Researcher: This site on a conserved domain protein from Acaryochloris mixes greasy methionine and leucine side chains with charged and hydroxyl groups. How does an 80-residue minibinder cover the former while satisfying the latter?

The target is MAENGVQDRVKLVFSDILDIDLQTISDDLGPDNCDSWDSMNNLRLITALEEEFSISFSMEEISSMVDISRVFELIESKS

The starting binder is SSRRKALRIIRLFRRIAKYIEENSAKAEEFYKKYPQLFDDEYILYAKEMGLDDELIRRLRRVLRRLRRKFRKALKKLENQ

Predicted starting complex, target first:
């Protein structure tokens, strides 16, 4: 029953930090289609995700976060 | 909580400062990508969230240290 727990947890972090409804978060959510995903909120997302999953992103990984699906991939690979 | 979020940001700023110190060539990329590190935007945000003065002082201190590392790294790149 614990299907896609990572993606659900990521979406909750995004909803909290970006102040958007959870139901509006699609898998292609990114800075290009989400005005609240600006550079300040990007840093806030990074730290919240590191805390939520007890991980640390490299600076190269941070630079690669072009949409929420890439975030799913990174967290799944590091968990 | 707002306190926990602020502490995470402080830790990230320390990591960025260390990374730039060790990787001067990356300084320009980060400078352009994160301009808010060089204005008071994070300080204003912390005040709006009602963080106490101690945390705001810690945030100011880590930002000053980070900015110093960036200035040093960018100057090194200019002199290459």
């Amino acid at each position: 029953m614990a299907e896609n727990g990572v993606q659900d947890r990521v979406k909750l972090v995004f909803s909290d930090i970006l102040d958007i409804d959870l139901q509006t978060i699609s898998d292609d959510l990114g800075p290009d289609n989400c005005d609240s995903w600006d550079s300040m909120n990007n840093l806030r997302l990074i730290t919240a995700l590191e805390e939520e999953f007890s991980i640390s992103f490299s600076m190269e990984e941070i630079s690669s976060m072009v949409d929420i699906s890439r975030v799913f991939e990174l967290i799944e690979s590091k968990s | 909580s707002s306190r926990r979020k602020a502490l995470r940001i402080i830790r990230l700023f320390r990591r960025i400062a260390k990374y730039i110190e060790e990787n001067s060539a990356k300084a320009e990329e980060f400078y352009k990508k994160y301009p808010q590190l060089f204005d008071d935007e994070y300080i204003l945000y912390a005040k709006e969230m009602g963080l106490d003065d101690e945390l705001i002082r810690r945030l100011r201190r880590v930002l000053r240290r980070l900015r110093r590392k960036f200035r040093k790294a960018l100057k090194k790149l200019e002199n290459q």

Modeller: All structures and outcomes here are computed, not measured, with binding judged by how a prediction rates each variant's interface.

Researcher: With the starting binder as the template, what does Q36K+Y42L do?

Modeller: Predicted binding is reduced. In the template, loop residue Q36 hydrogen-bonds to target S39, while Y42 in helix 3 covers target M40 and L43 and bonds to the M40 backbone. The variant cannot be placed reliably, so its contacts are unknown.

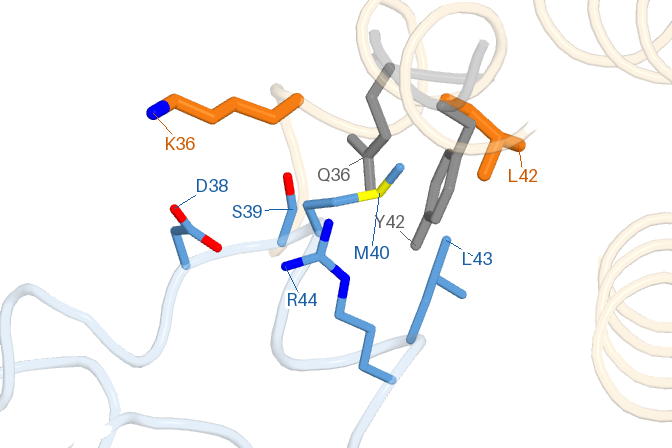
Q36K+Y42L near target S39, M40 and L43, with old side chains gray, new ones orange and target residues blue. These views use one predicted model apiece and draw its polar contacts as dashes; the text counts only contacts that most of the models share.

Researcher: And K5V+L12Y, both in helix 1?

Modeller: It scores below the template, with no dependable placement. K5 sits near the like charge of target R44, and L12 rests against target L43 and T47. Tyrosine may fit poorly there, though either change could be responsible.

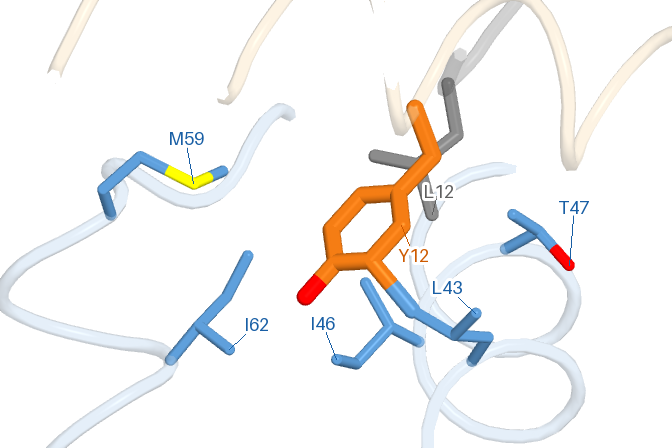
L12Y beside target L43, I46 and T47.

Researcher: What about I16M+K33F?

Modeller: Predicted binding is improved, and this becomes the template. In helix 1, M16 keeps isoleucine's contact with target M59. In helix 2, K33 only grazes the target, whereas F33 lies against target N42. Better packing may help, but neither change can be credited alone.

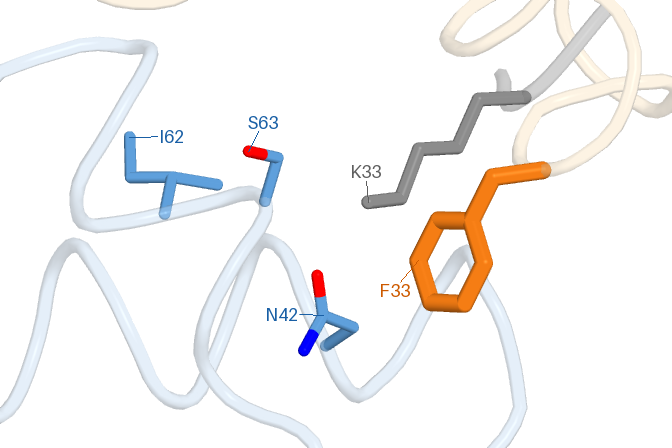
K33F with target N42, I62 and S63.

Researcher: How does R8E+E29D fare?

Modeller: It is expected to be a weaker binder. R8 in helix 1 lies along target T47 and E51; glutamate keeps only T47, perhaps repelled by the acidic E51. In helix 2, the shorter D29 loses a glancing contact with target S63.

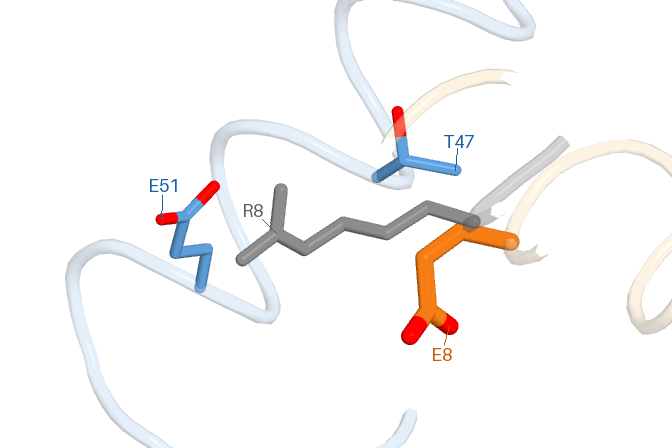
R8E beside target T47 and E51.

Researcher: And F30R+E41G?

Modeller: It scores far below the template, and its binding geometry is uncertain. F30 in helix 2 normally meets target M59 and S63, and E41 in helix 3 meets target M40. A charge against methionine could be costly, as could a helix-loosening glycine.

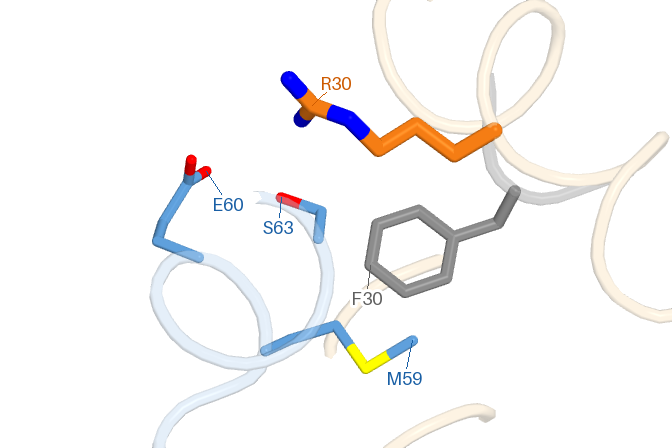
F30R near target M59, E60 and S63.

Researcher: What happens with L12Y+Y42N?

Modeller: Predicted binding is greatly reduced, with no trustworthy arrangement of the complex. Both original residues touch target L43, so the pair may disrupt a shared nonpolar patch.

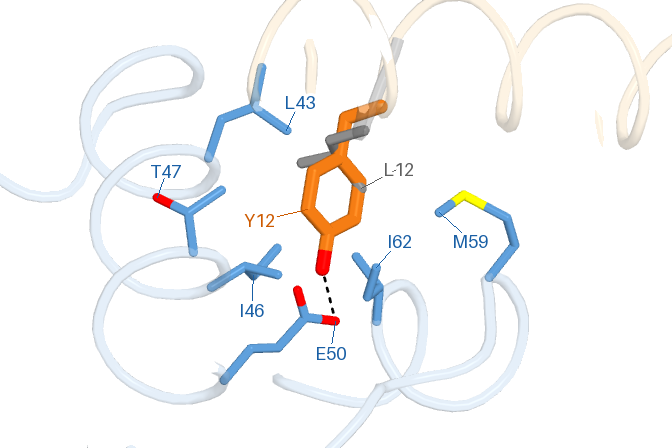
L12Y among target L43, T47 and M59.

Researcher: What about L7E+Y45R?

Modeller: Predicted binding is essentially unchanged, so the template stays. Position 7 in helix 1 has no lasting target contact either way. In helix 3, R45 keeps tyrosine's contact with target M40 but trades packing and a hydrogen bond with target R44 for a nearby like charge. Binder R15 gains contact with target M59, possibly compensating.

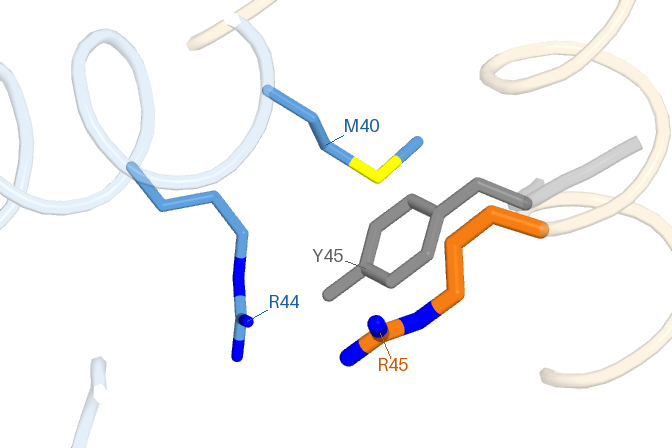
Y45R beside target M40 and R44.

Researcher: And a step with F33S+Y42H?

Modeller: It is predicted to diminish binding. S33 exchanges packing against target N42 for a hydrogen bond from its backbone to target S39. H42 keeps target M40 but loses L43. Binder Y34 also loses contact with target S39, and binder Q36 now rests against that serine without hydrogen-bonding.

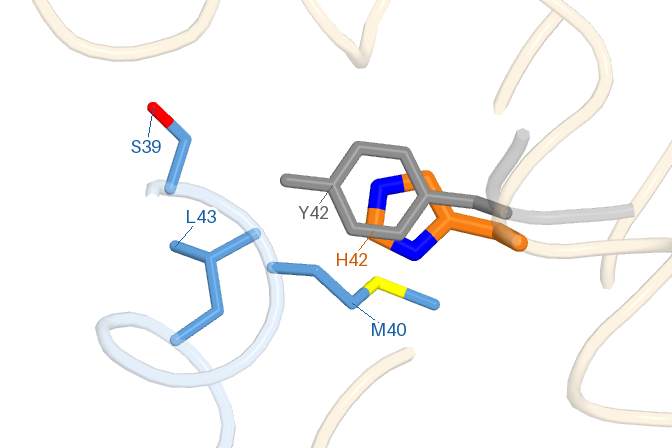
Y42H with target S39, M40 and L43.

Researcher: What does Q36K+Y42L do on the current template?

Modeller: It scores far below it, again without a reliable placement. It removes the amide that bonds to target S39 and the ring covering target M40 and L43, and their effects cannot be separated.

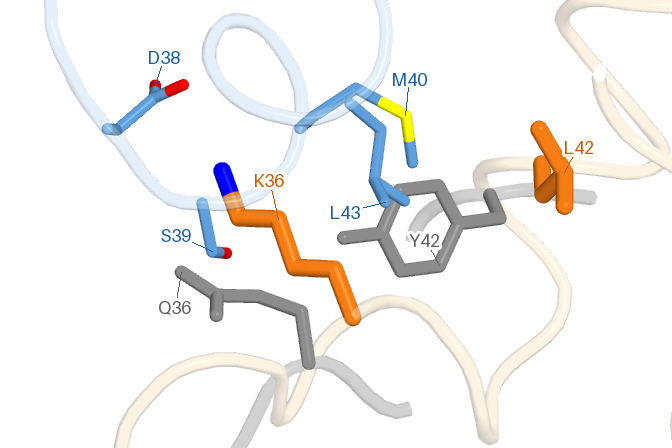
Q36K+Y42L near target D38, S39, M40 and L43.

Researcher: And Y19K+Y42F?

Modeller: This is expected to be a much weaker binder, with unresolved contacts. Y19 in helix 1 normally lies against target M59 and E60 and hydrogen-bonds to E60. Lysine could complement that acid but lacks the ring, while F42 lacks tyrosine's hydroxyl; either loss may matter.

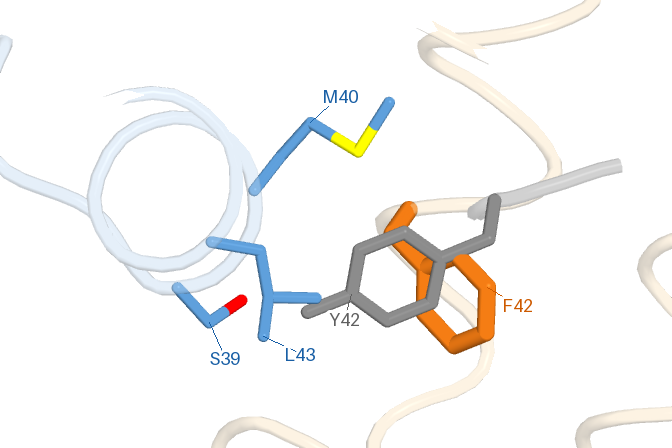
Y42F beside target S39, M40 and L43.

Researcher: How about K5E+F33A?

Modeller: It is predicted to boost binding greatly and becomes the template. K5 has no steady partner, whereas E5 lies against target R44 and forms a salt bridge. Binder R8 gains a hydrogen bond to the target T47 backbone. A33 gives up target N42 and only brushes S39. Charge pairing is the plausible explanation, though it is not isolated.

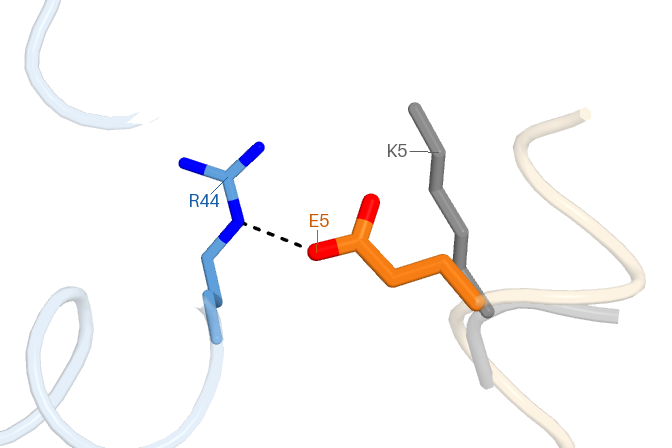
K5E beside target R44.

Researcher: What does L12P+F30I do?

Modeller: Predicted binding is sharply reduced, and no credible complex emerges. Proline may distort helix 1 where L12 meets target L43 and T47, and isoleucine may not replace the ring against target M59 and S63.

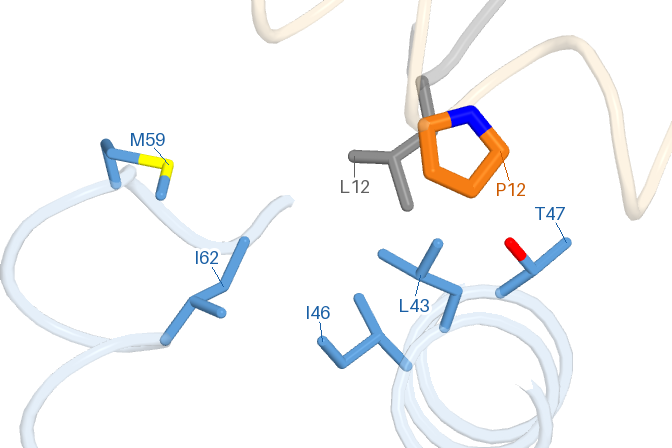
L12P near target L43, I46 and T47.

Researcher: And M16I+P35L?

Modeller: It scores about level with the template, which is retained. Either residue at 16 reaches target M59, and loop position 35 loses only a faint touch on target S39. Elsewhere, binder R8 loses its hydrogen bond while binder E29 gains one to target S63. Methionine therefore seems dispensable at 16.

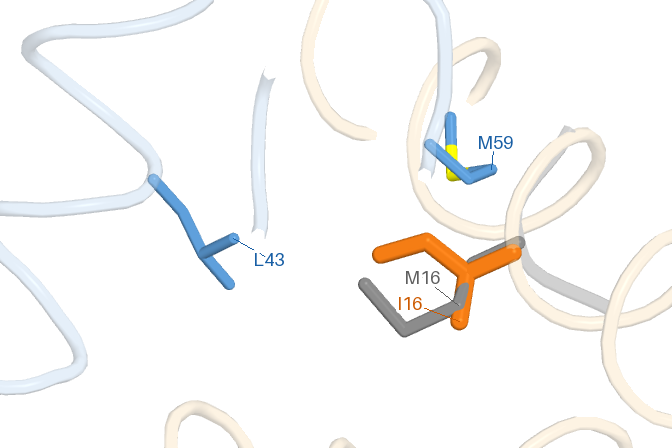
M16I with target L43 and M59.

Researcher: What about R8E+L12F?

Modeller: It scores far below the template. E8 still touches target T47 but loses the bond to its backbone and the contact with target E51. F12 leaves T47 and spreads across target L43, I46, M59 and I62. That broader hydrophobic contact does not rescue the pair.

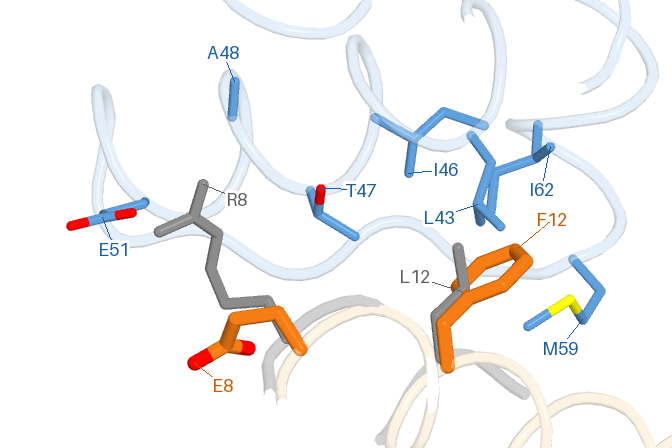
R8E+L12F among target L43, T47, E51 and M59.

Researcher: And Y19H+Y42A?

Modeller: It is predicted to diminish binding greatly. H19 keeps target M59 but loses E60, and A42 scarcely reaches target M40. Binder L12 also loses target L43, and binder R8 and Q36 lose hydrogen bonds, suggesting that the smaller side chains loosen the wider interface.

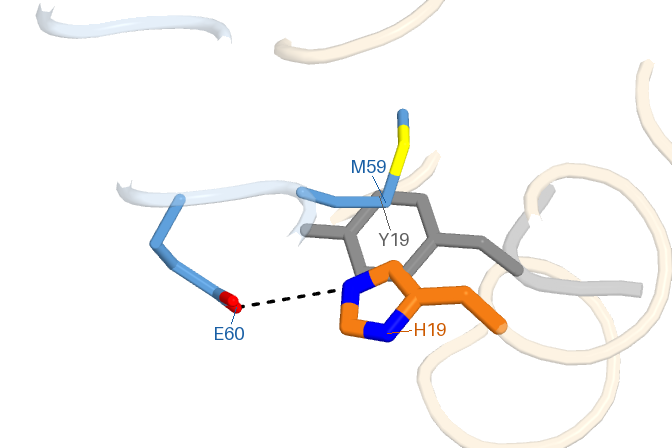
Y19H beside target M59 and E60.

Researcher: How does R4E+E41A fare?

Modeller: It scores far above the template and replaces it. The local contacts do not explain this: position 4 in helix 1 loses its salt bridge to target E51, and position 41 only skims target M40 before and after. Elsewhere, binder M16 gains target L43 and binder Q36 gains hydrogen bonds to target D38 and S39, while binder Y34 loses one to target N42. The binder may settle differently.

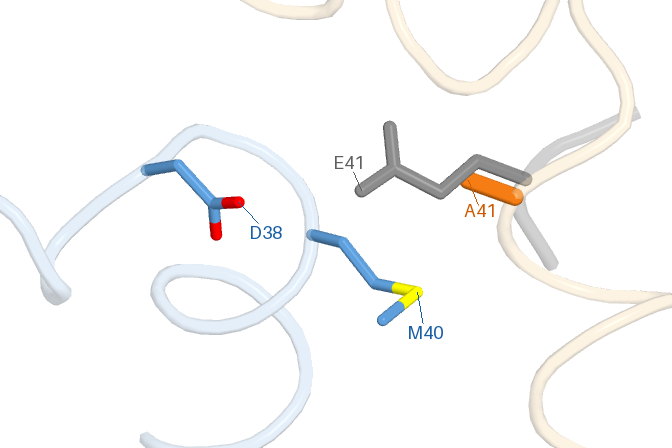
E41A near target D38 and M40.

Researcher: And R15Y+Y45F?

Modeller: Predicted binding is reduced. R15 in helix 1 forms a salt bridge with target E50 and hydrogen-bonds to target S56 and the F57 backbone; tyrosine retains only its contact with target M59. F45 still covers target M40 and R44 but cannot hydrogen-bond to R44. The lost polar interactions probably account for the drop.

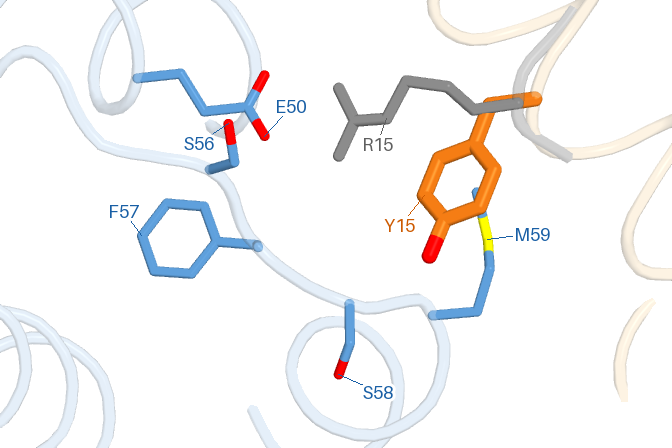
R15Y with target E50, S56, F57 and M59.

Researcher: Which design is best overall?

Modeller: The one carrying R4E+K5E+I16M+K33A+E41A, expected to be a much stronger binder than the start: SSREEALRIIRLFRRMAKYIEENSAKAEEFYKAYPQLFDDAYILYAKEMGLDDELIRRLRRVLRRLRRKFRKALKKLENQ

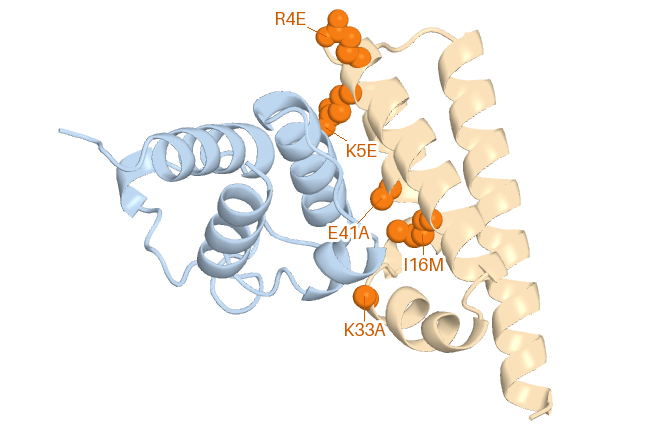
The final complex, with the target pale blue, the binder pale orange and side chains that differ from the start as orange spheres.

Researcher: So what does this target want from a binder?

Modeller: The predictions favor nonpolar cover over target M40, L43 and M59, supplied by binder leucine at 12, methionine or isoleucine at 16, phenylalanine at 30, and tyrosines at 19 and 42. Around that, they favor matched polar partners: glutamate at 5 for target R44, arginine at 8 for target T47 and E51, arginine at 15 for target E50, and glutamine at 36 for target D38 and S39. Alanine suffices at binder positions 33 and 41, and the salt bridge from position 4 appears expendable.

Because the changes come in pairs, these individual preferences remain inferences. The predictions argue against aromatics or proline at binder position 12, an acid at 8, and replacing R15, Y19, F30 or Y42.